Weighing mutations in a minibinder against an IrrE-like domain

The target is an IrrE N-terminal-like domain-containing protein from Pseudomonadota: MTAHRSKVRAFAWLGLFVCLAAAGLPAREARAENVPTPEEYVDHVGGDAHVLAPGELKLDGRQQVCGQRPTVIDSQLDDYGAAYPGFLILNPRLLSQVTTAVKQWIFAHECGHQFRGPDEEAADCFAVQRGRRMGWLDEQGLEEICTFITPSKGGSMHFSGAHRCEYMRKCYADPSVR

The starting design is a minibinder of 70 residues: ETFESLKKELEDLIAEHSAMENPSANAGIAVKQINSVKDRAEATPLTKEQKKELLDLMFKLMKITAGIGF

Backbone model:
């Protein structure tokens, strides 16, 4: 074991390094990968960016979670939201322009990227199926989401909003999802 | 090790993971790859602008490889 315990600025909990035999304790050795963190993101982009811990995010008064992932708030993000390994990012400036159901769907869409990667249809499907399963999405909310995305014309590499909406209706109605 | 080699490695990783059918299933692998590049970048003489460019690429890769179970 290293004689030096002040790595990482010595957060108090970090002093819990354990015996190694087996019945161990927890943070025996630093197993954390050295990857960009929510804090490094905030420092990198500056501005109003800040981290909310898991469970701290509320969208129009309703708590929203994506497992153990913190959420970064960044009004300078070039989209409504983004997904990174280990955390999500939301743009409160753009979110203020949409209804509650749309806010929740945007969050669920970015949470879907945690499991489905960059495929937008997979994230759309994840979002509406999760919303139905978790109880925050009903048919009225789905109509609001569809109204929100239908004006999008799409690009050469992306489906139109109308097409995405048709696909999400199928995903929402899928009886195999509980 | 140079800025150009680290940049190319990150660009190649972005392309590889973007081509996967389910990049999230390989998020653990991507995390280790980013860790390796980040460690080597921290040990390499780089300008502030070069470090910023590499970090930007790491964030792009992280975005592609979001892969988490609930």

Every structure and every change in binding described here comes from computation, and none has been measured.

The site includes a target loop running from Glu33 to Pro36, a helix bearing Glu40, Tyr41 and His44, and another loop bearing Tyr84 and Pro85. The binder's second helix lies along the first of these loops, with Asn35, Lys38, Asp39 and Glu42 hydrogen bonding to target Asn34. From its third helix, Leu55, Met58, Phe59 and Met62 gather around target Pro36. Each step makes one mutation in the baseline, the best design so far, and is compared with it.

Q: Binder Lys63, in the third helix, only grazes target Tyr84. What does Lys63Ser do?

A: Predicted binding is essentially unchanged, and the baseline keeps its lysine. Serine has the same marginal contact with Tyr84, which suggests that little depends on this side chain here.

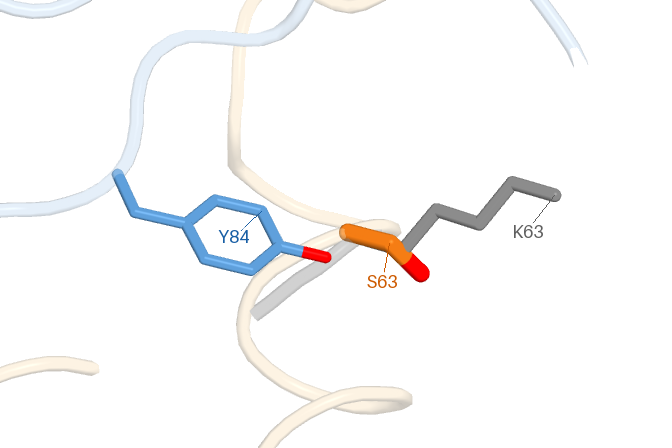
Lys63Ser beside target Tyr84, with the old binder laid onto the new pose, the old side chain in gray, the new one in orange and the target in blue. Here and below, any dashes link polar atoms that lie close in one sampled model; the text counts only contacts that most of the models share.

Q: Binder Ile68, in the loop at the end of the chain, has no lasting contact with the target. How does Ile68Pro fare?

A: It comes out far ahead in the prediction and becomes the baseline. Pro68 rests against target Met157 and His158, and elsewhere binder Val31 gains contact with target Pro85. Proline's ring restricts the backbone, so it may steady a loose tail while offering the target a compact nonpolar surface.

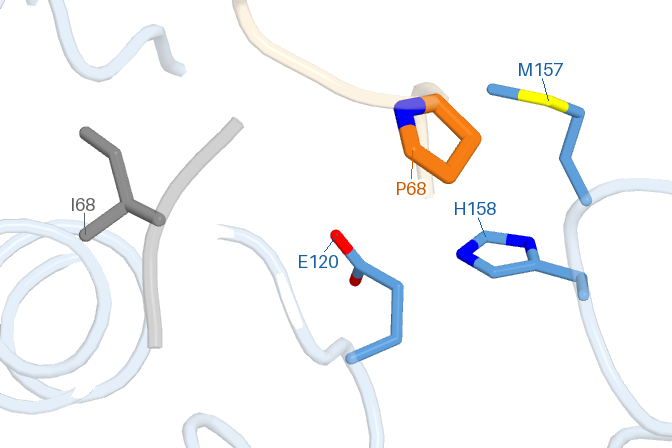
Ile68Pro with target Glu120, Met157 and His158, the old binder laid onto the new pose.

Q: Binder Asn35, in the second helix, sits against target Asn34 and hydrogen bonds to its backbone. What follows from Asn35Ser?

A: Predicted binding is improved, and the mutation is carried forward. Serine keeps the hydrogen bond and lies against both Glu33 and Asn34 of the target. A shorter polar side chain probably fits more comfortably where the helix runs close to this loop.

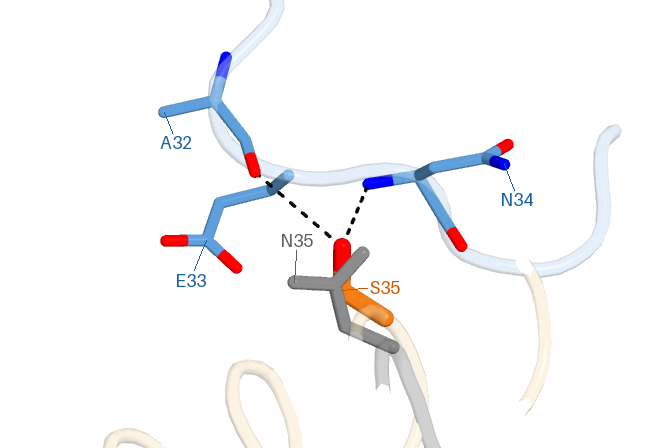
Asn35Ser with target Ala32, Glu33 and Asn34.

Q: With binder Ser35 touching target Glu33 and Asn34 and bonding to the latter's backbone, what is the effect of Ser35His?

A: The variant is expected to be a much weaker binder, so serine stays. Histidine still touches Asn34 but gives up the hydrogen bond and the Glu33 contact, and binder Val31 parts from target Val35. The ring seems too bulky to place a polar atom where serine does.

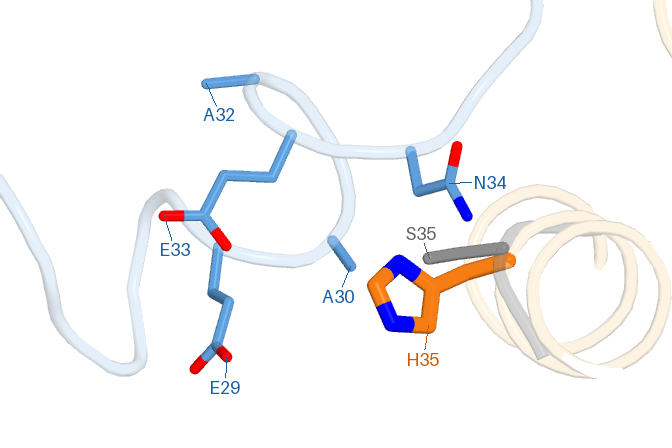
Ser35His near target Ala32, Glu33 and Asn34.

Q: Binder Glu42, in the second helix, hydrogen bonds to target Asn34 and lies near the like charge of target Glu40. Does Glu42Asp matter?

A: It is predicted to be harmless but no real help, and Glu42 remains. Aspartate keeps the bond to Asn34 and no longer sits close to Glu40, so any repulsion there is probably minor. Binder Val31 again loses target Val35, a sign that this loss alone need not be costly.

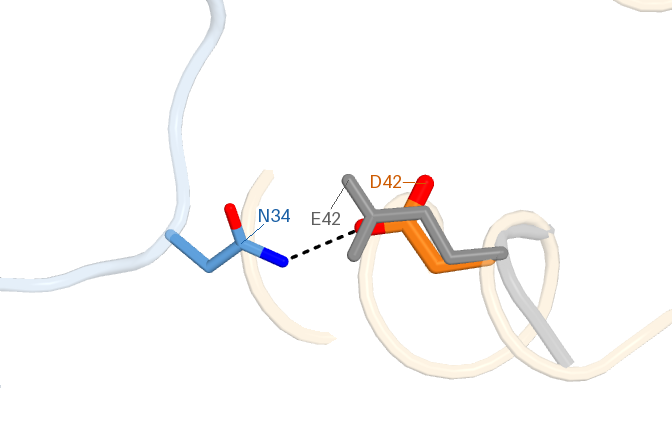
Glu42Asp beside target Asn34.

Q: Binder Lys38, also in the second helix, stretches along target Asn34, Val35 and Pro36, with a hydrogen bond to Asn34 and a salt bridge to Glu40. What happens with Lys38Tyr?

A: The prediction puts the two about level, and lysine is retained. Tyrosine covers the same loop residues, and it touches and hydrogen bonds to Glu40. Target Asn34 loses its hydrogen bonds from binder positions 38 and 42 and its packing with Ser35, and binder Val31 leaves target Val35. The broad ring and its hydroxyl plausibly make up for these losses.

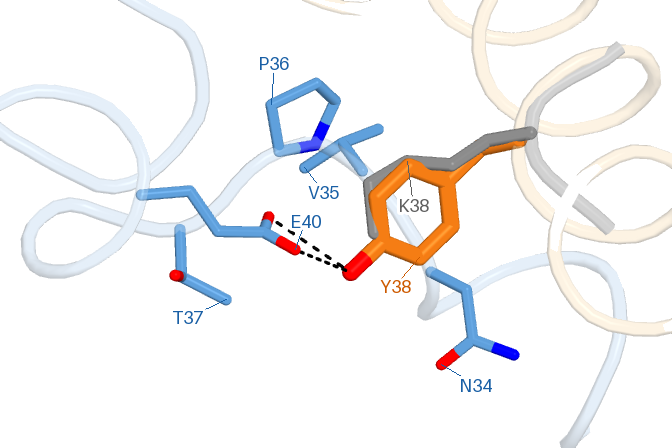
Lys38Tyr with target Asn34, Val35, Pro36, Thr37 and Glu40.

Q: Lys38Gly removes the binder side chain that lies along that target loop and pairs with Glu40. Where does this variant land?

A: It falls behind in the prediction and is set aside. Glycine hydrogen bonds to target Asn34 through its backbone, but the packing and salt bridge are gone, as is binder Val31's contact with target Val35. Binder Phe70 gains a backbone hydrogen bond to target Asp79 and contact with Glu110, apparently too little to compensate.

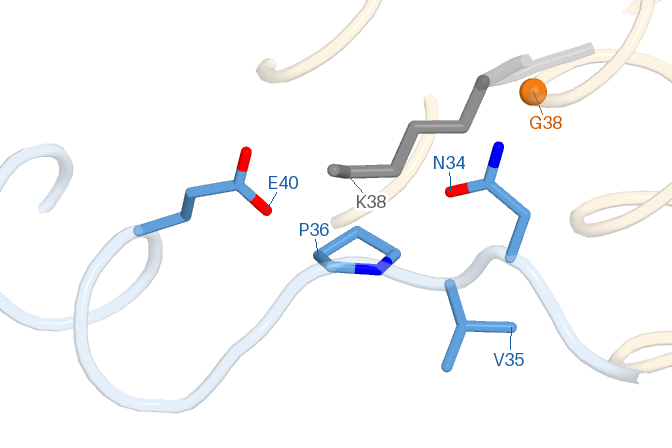
Lys38Gly with target Asn34, Val35, Pro36 and Glu40.

Q: Phe70, the binder's last residue, nestles among target Tyr80, Trp105, Ile106, His109 and Phe148. What does Phe70Leu change?

A: Predicted binding stays about the same, and the baseline keeps phenylalanine. Leucine reaches all those neighbours except Phe148, while backbone hydrogen bonds form from Leu70 to target Asp79 and from binder Gly69 to target His158. This largely nonpolar pocket appears to accept a sizeable hydrophobic side chain with or without a ring.

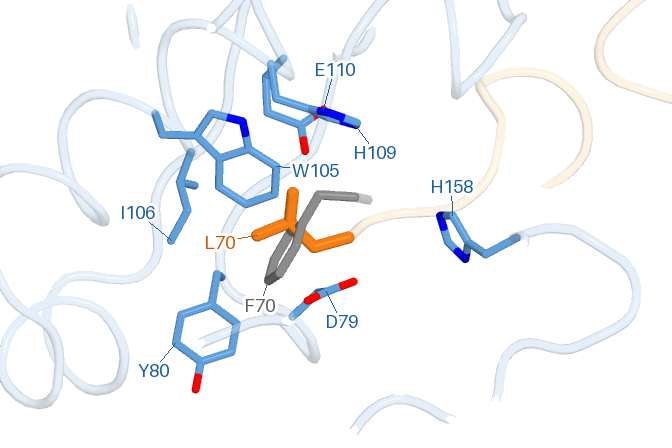
Phe70Leu with target Asp79, Tyr80, Trp105, Ile106, His109, Glu110 and His158.

Q: Binder Lys38 offers a hydrocarbon stem to the target loop and polar contacts to Asn34 and Glu40. How does Lys38Leu compare?

A: Predicted binding is reduced, so the mutation is dropped. Leucine touches target Asn34 and Val35 but misses Pro36 and makes neither polar interaction. Packing of binder Val31 with target Val35, and of binder Ser35 with target Asn34, also lapses. Set beside tyrosine, this suggests that the position needs reach and a polar tip that suits Glu40.

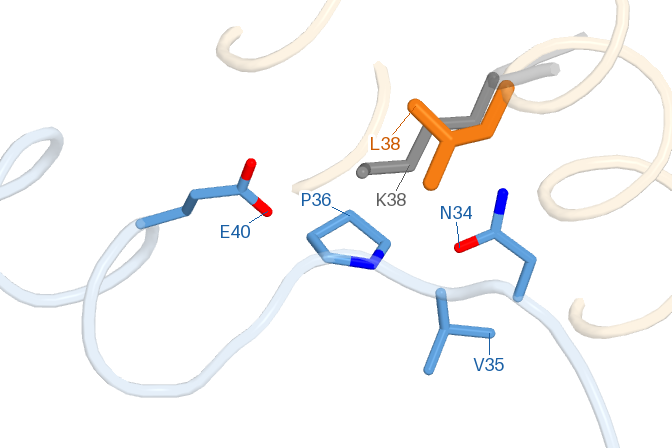
Lys38Leu with target Asn34, Val35, Pro36 and Glu40.

Q: Binder Ser35 lies against target Glu33 and Asn34, hydrogen bonded to the Asn34 backbone. What comes of Ser35Phe?

A: It is predicted to be very harmful, and serine keeps its place. The variant cannot be placed reliably on the target, so there are no new contacts to interpret. Phenylalanine is large and its side chain cannot make the hydrogen bond, which fits the inference from histidine that this spot favors something small and polar.

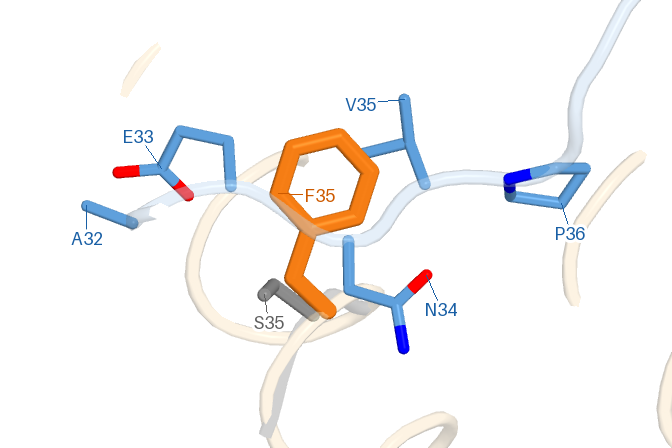
Ser35Phe laid onto the earlier design's pose, with target residues Ala32 through Pro36.

Q: Phe70Asn puts a small amide where the binder's ring meets target Tyr80, Trp105, Ile106, His109 and Phe148. What is the result?

A: A weaker binder is expected, and Phe70 stays. Asn70 makes a backbone hydrogen bond to target Asp79 but none of the pocket contacts, and binder Val31 loses target Val35. Leucine makes that same bond while keeping most of the packing, so the vacated pocket is the likely cause.

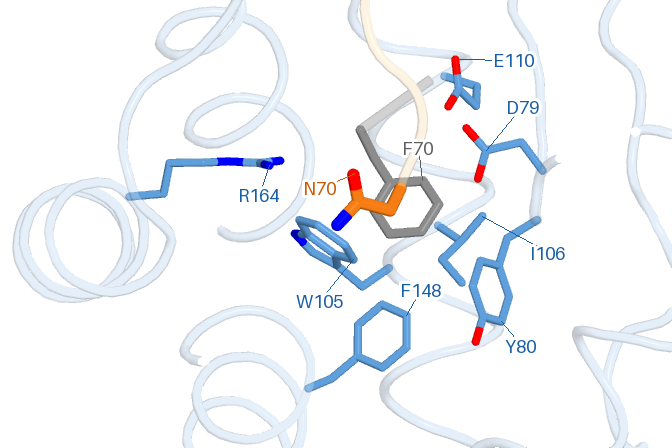
Phe70Asn with target residues including Asp79, Tyr80, Trp105, Ile106 and Phe148.

Q: Binder Ser24, early in the second helix, just brushes target Pro118. Does Ser24Ala make a difference?

A: Predicted binding hardly moves, and the baseline stands. Alanine's contact with Pro118 is equally faint, so the hydroxyl probably contributes little at this edge of the interface.

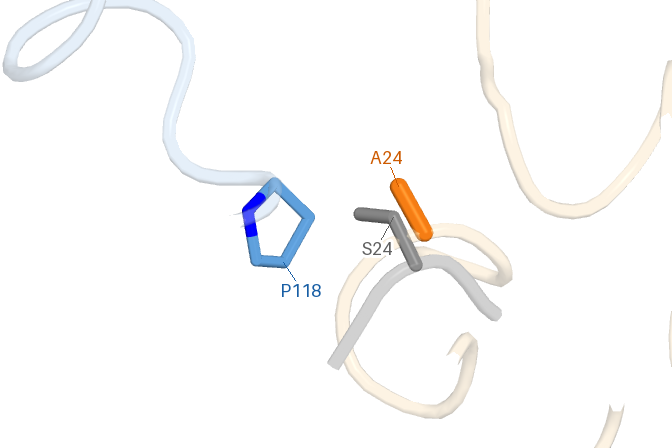
Ser24Ala beside target Pro118.

Q: Lys38Glu reverses the charge of the binder residue that spans target Asn34 to Pro36 and pairs with Glu40. How does it fare?

A: It comes out far behind in the prediction and is not kept. No dependable model of the complex emerges, so the reason must be inferred from chemistry. In the baseline's pose, a negative charge would face target Glu40 and turn attraction into repulsion, which could explain a larger setback than with glycine or leucine.

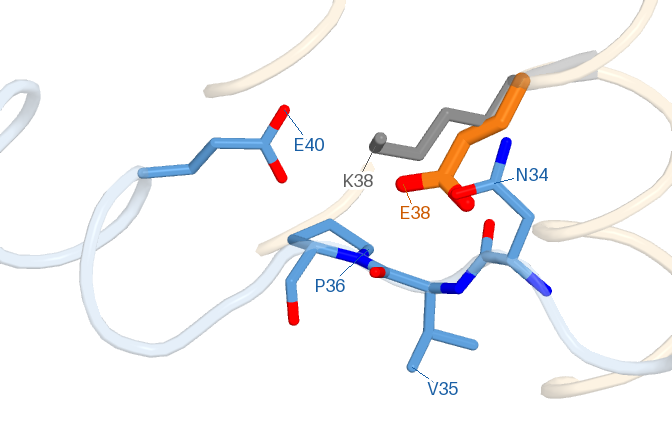
Lys38Glu laid onto the earlier design's pose, with target Asn34, Val35, Pro36 and Glu40.

Q: Binder Met62, in the third helix, touches target Pro36 on one loop and Tyr84 and Pro85 on another. What does Met62Tyr do?

A: It reduces predicted binding, so methionine remains. Tyrosine keeps Tyr84 and Pro85 but loses Pro36, while binder Phe59 comes away from target Glu40 and binder Val31 from target Val35. Flexible methionine may fit between the loops in a way that a rigid ring cannot.

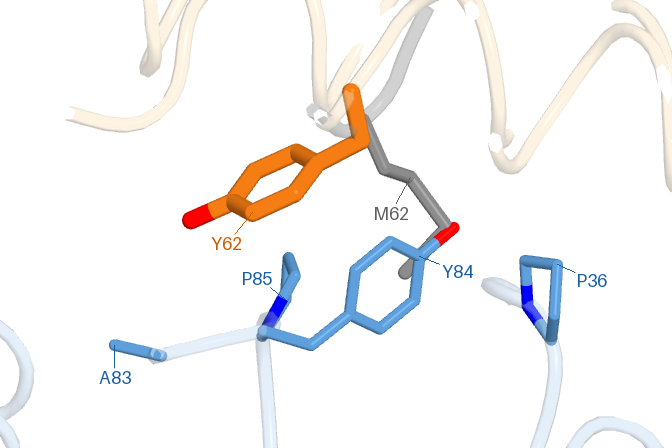
Met62Tyr with target Pro36, Ala83, Tyr84 and Pro85.

Q: Binder Gly67, in the terminal loop, makes no persistent contact with the target. What is the effect of Gly67Pro?

A: It is predicted to be helpful and joins the baseline. Pro67 settles against target Ala83 and His113. Binder Phe70 gives up target Phe148 but gains contact with Gly81 and Glu110 and a backbone hydrogen bond to Asp79. Exchanging flexible glycine for proline probably helps both by adding surface and by shaping the tail.

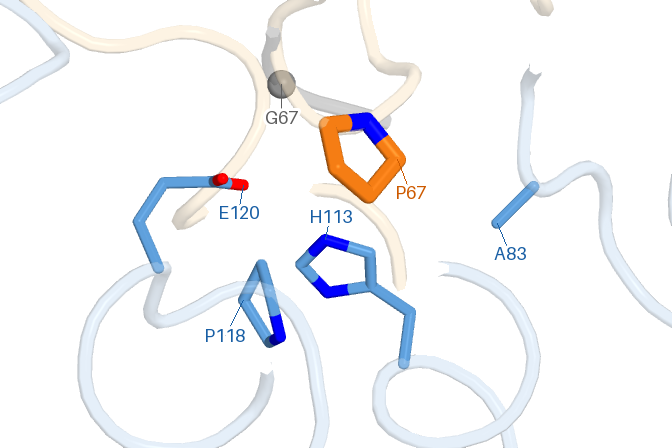
Gly67Pro with target Ala83, His113, Pro118 and Glu120.

Q: Binder Lys32, in the second helix, makes only glancing contact with target Glu33. What happens with Lys32Arg?

A: Predicted binding is about unchanged, and lysine stays. Arginine finds no lasting partner on the target. Having an opposite charge nearby does not seem enough to produce a useful salt bridge.

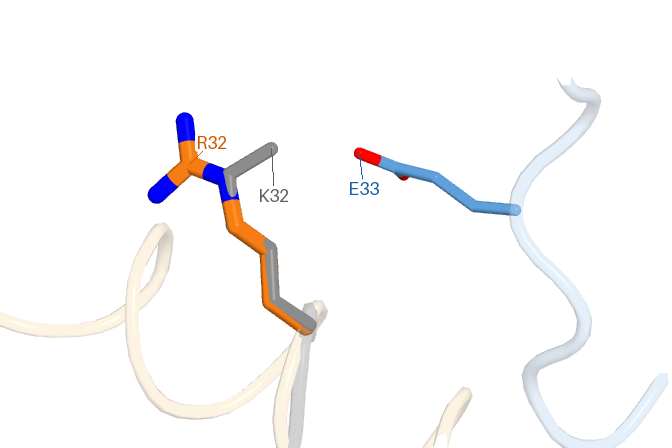
Lys32Arg beside target Glu33.

The best design overall carries Asn35Ser, Gly67Pro and Ile68Pro. Its interface is modelled with confidence, and it is expected to be a much stronger binder than the starting design.

Its sequence is: ETFESLKKELEDLIAEHSAMENPSANAGIAVKQISSVKDRAEATPLTKEQKKELLDLMFKLMKITAPPGF

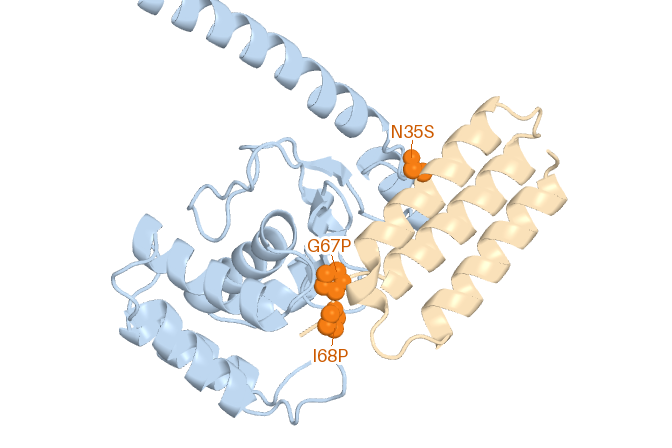
The whole final complex, with the target in pale blue, the binder in pale orange and the side chains from Asn35Ser, Gly67Pro and Ile68Pro as orange spheres.

Along the target loop from Glu33 to Pro36, the predictions favor a small polar residue at binder position 35 that can hydrogen bond to the backbone, with serine the best of those tried. At binder position 38 they favor a long side chain that covers the loop and gives target Glu40 a positive charge or a hydrogen bond donor, as lysine and tyrosine do. In the binder's third helix, methionine is preferred to tyrosine at position 62, between target Pro36 and Tyr84. Binder Phe59 also makes broad contact there, though no step tests it.

In the binder's tail, the predictions favor prolines at positions 67 and 68, and phenylalanine or leucine at 70 for the pocket around target Trp105. Binder positions 24, 32, 42 and 63 are indifferent to the mutations tried. The choices to avoid, as predicted, are a bulky ring at 35, glycine, leucine or especially a negative charge at 38, tyrosine's rigid ring at 62, and a small polar side chain at 70.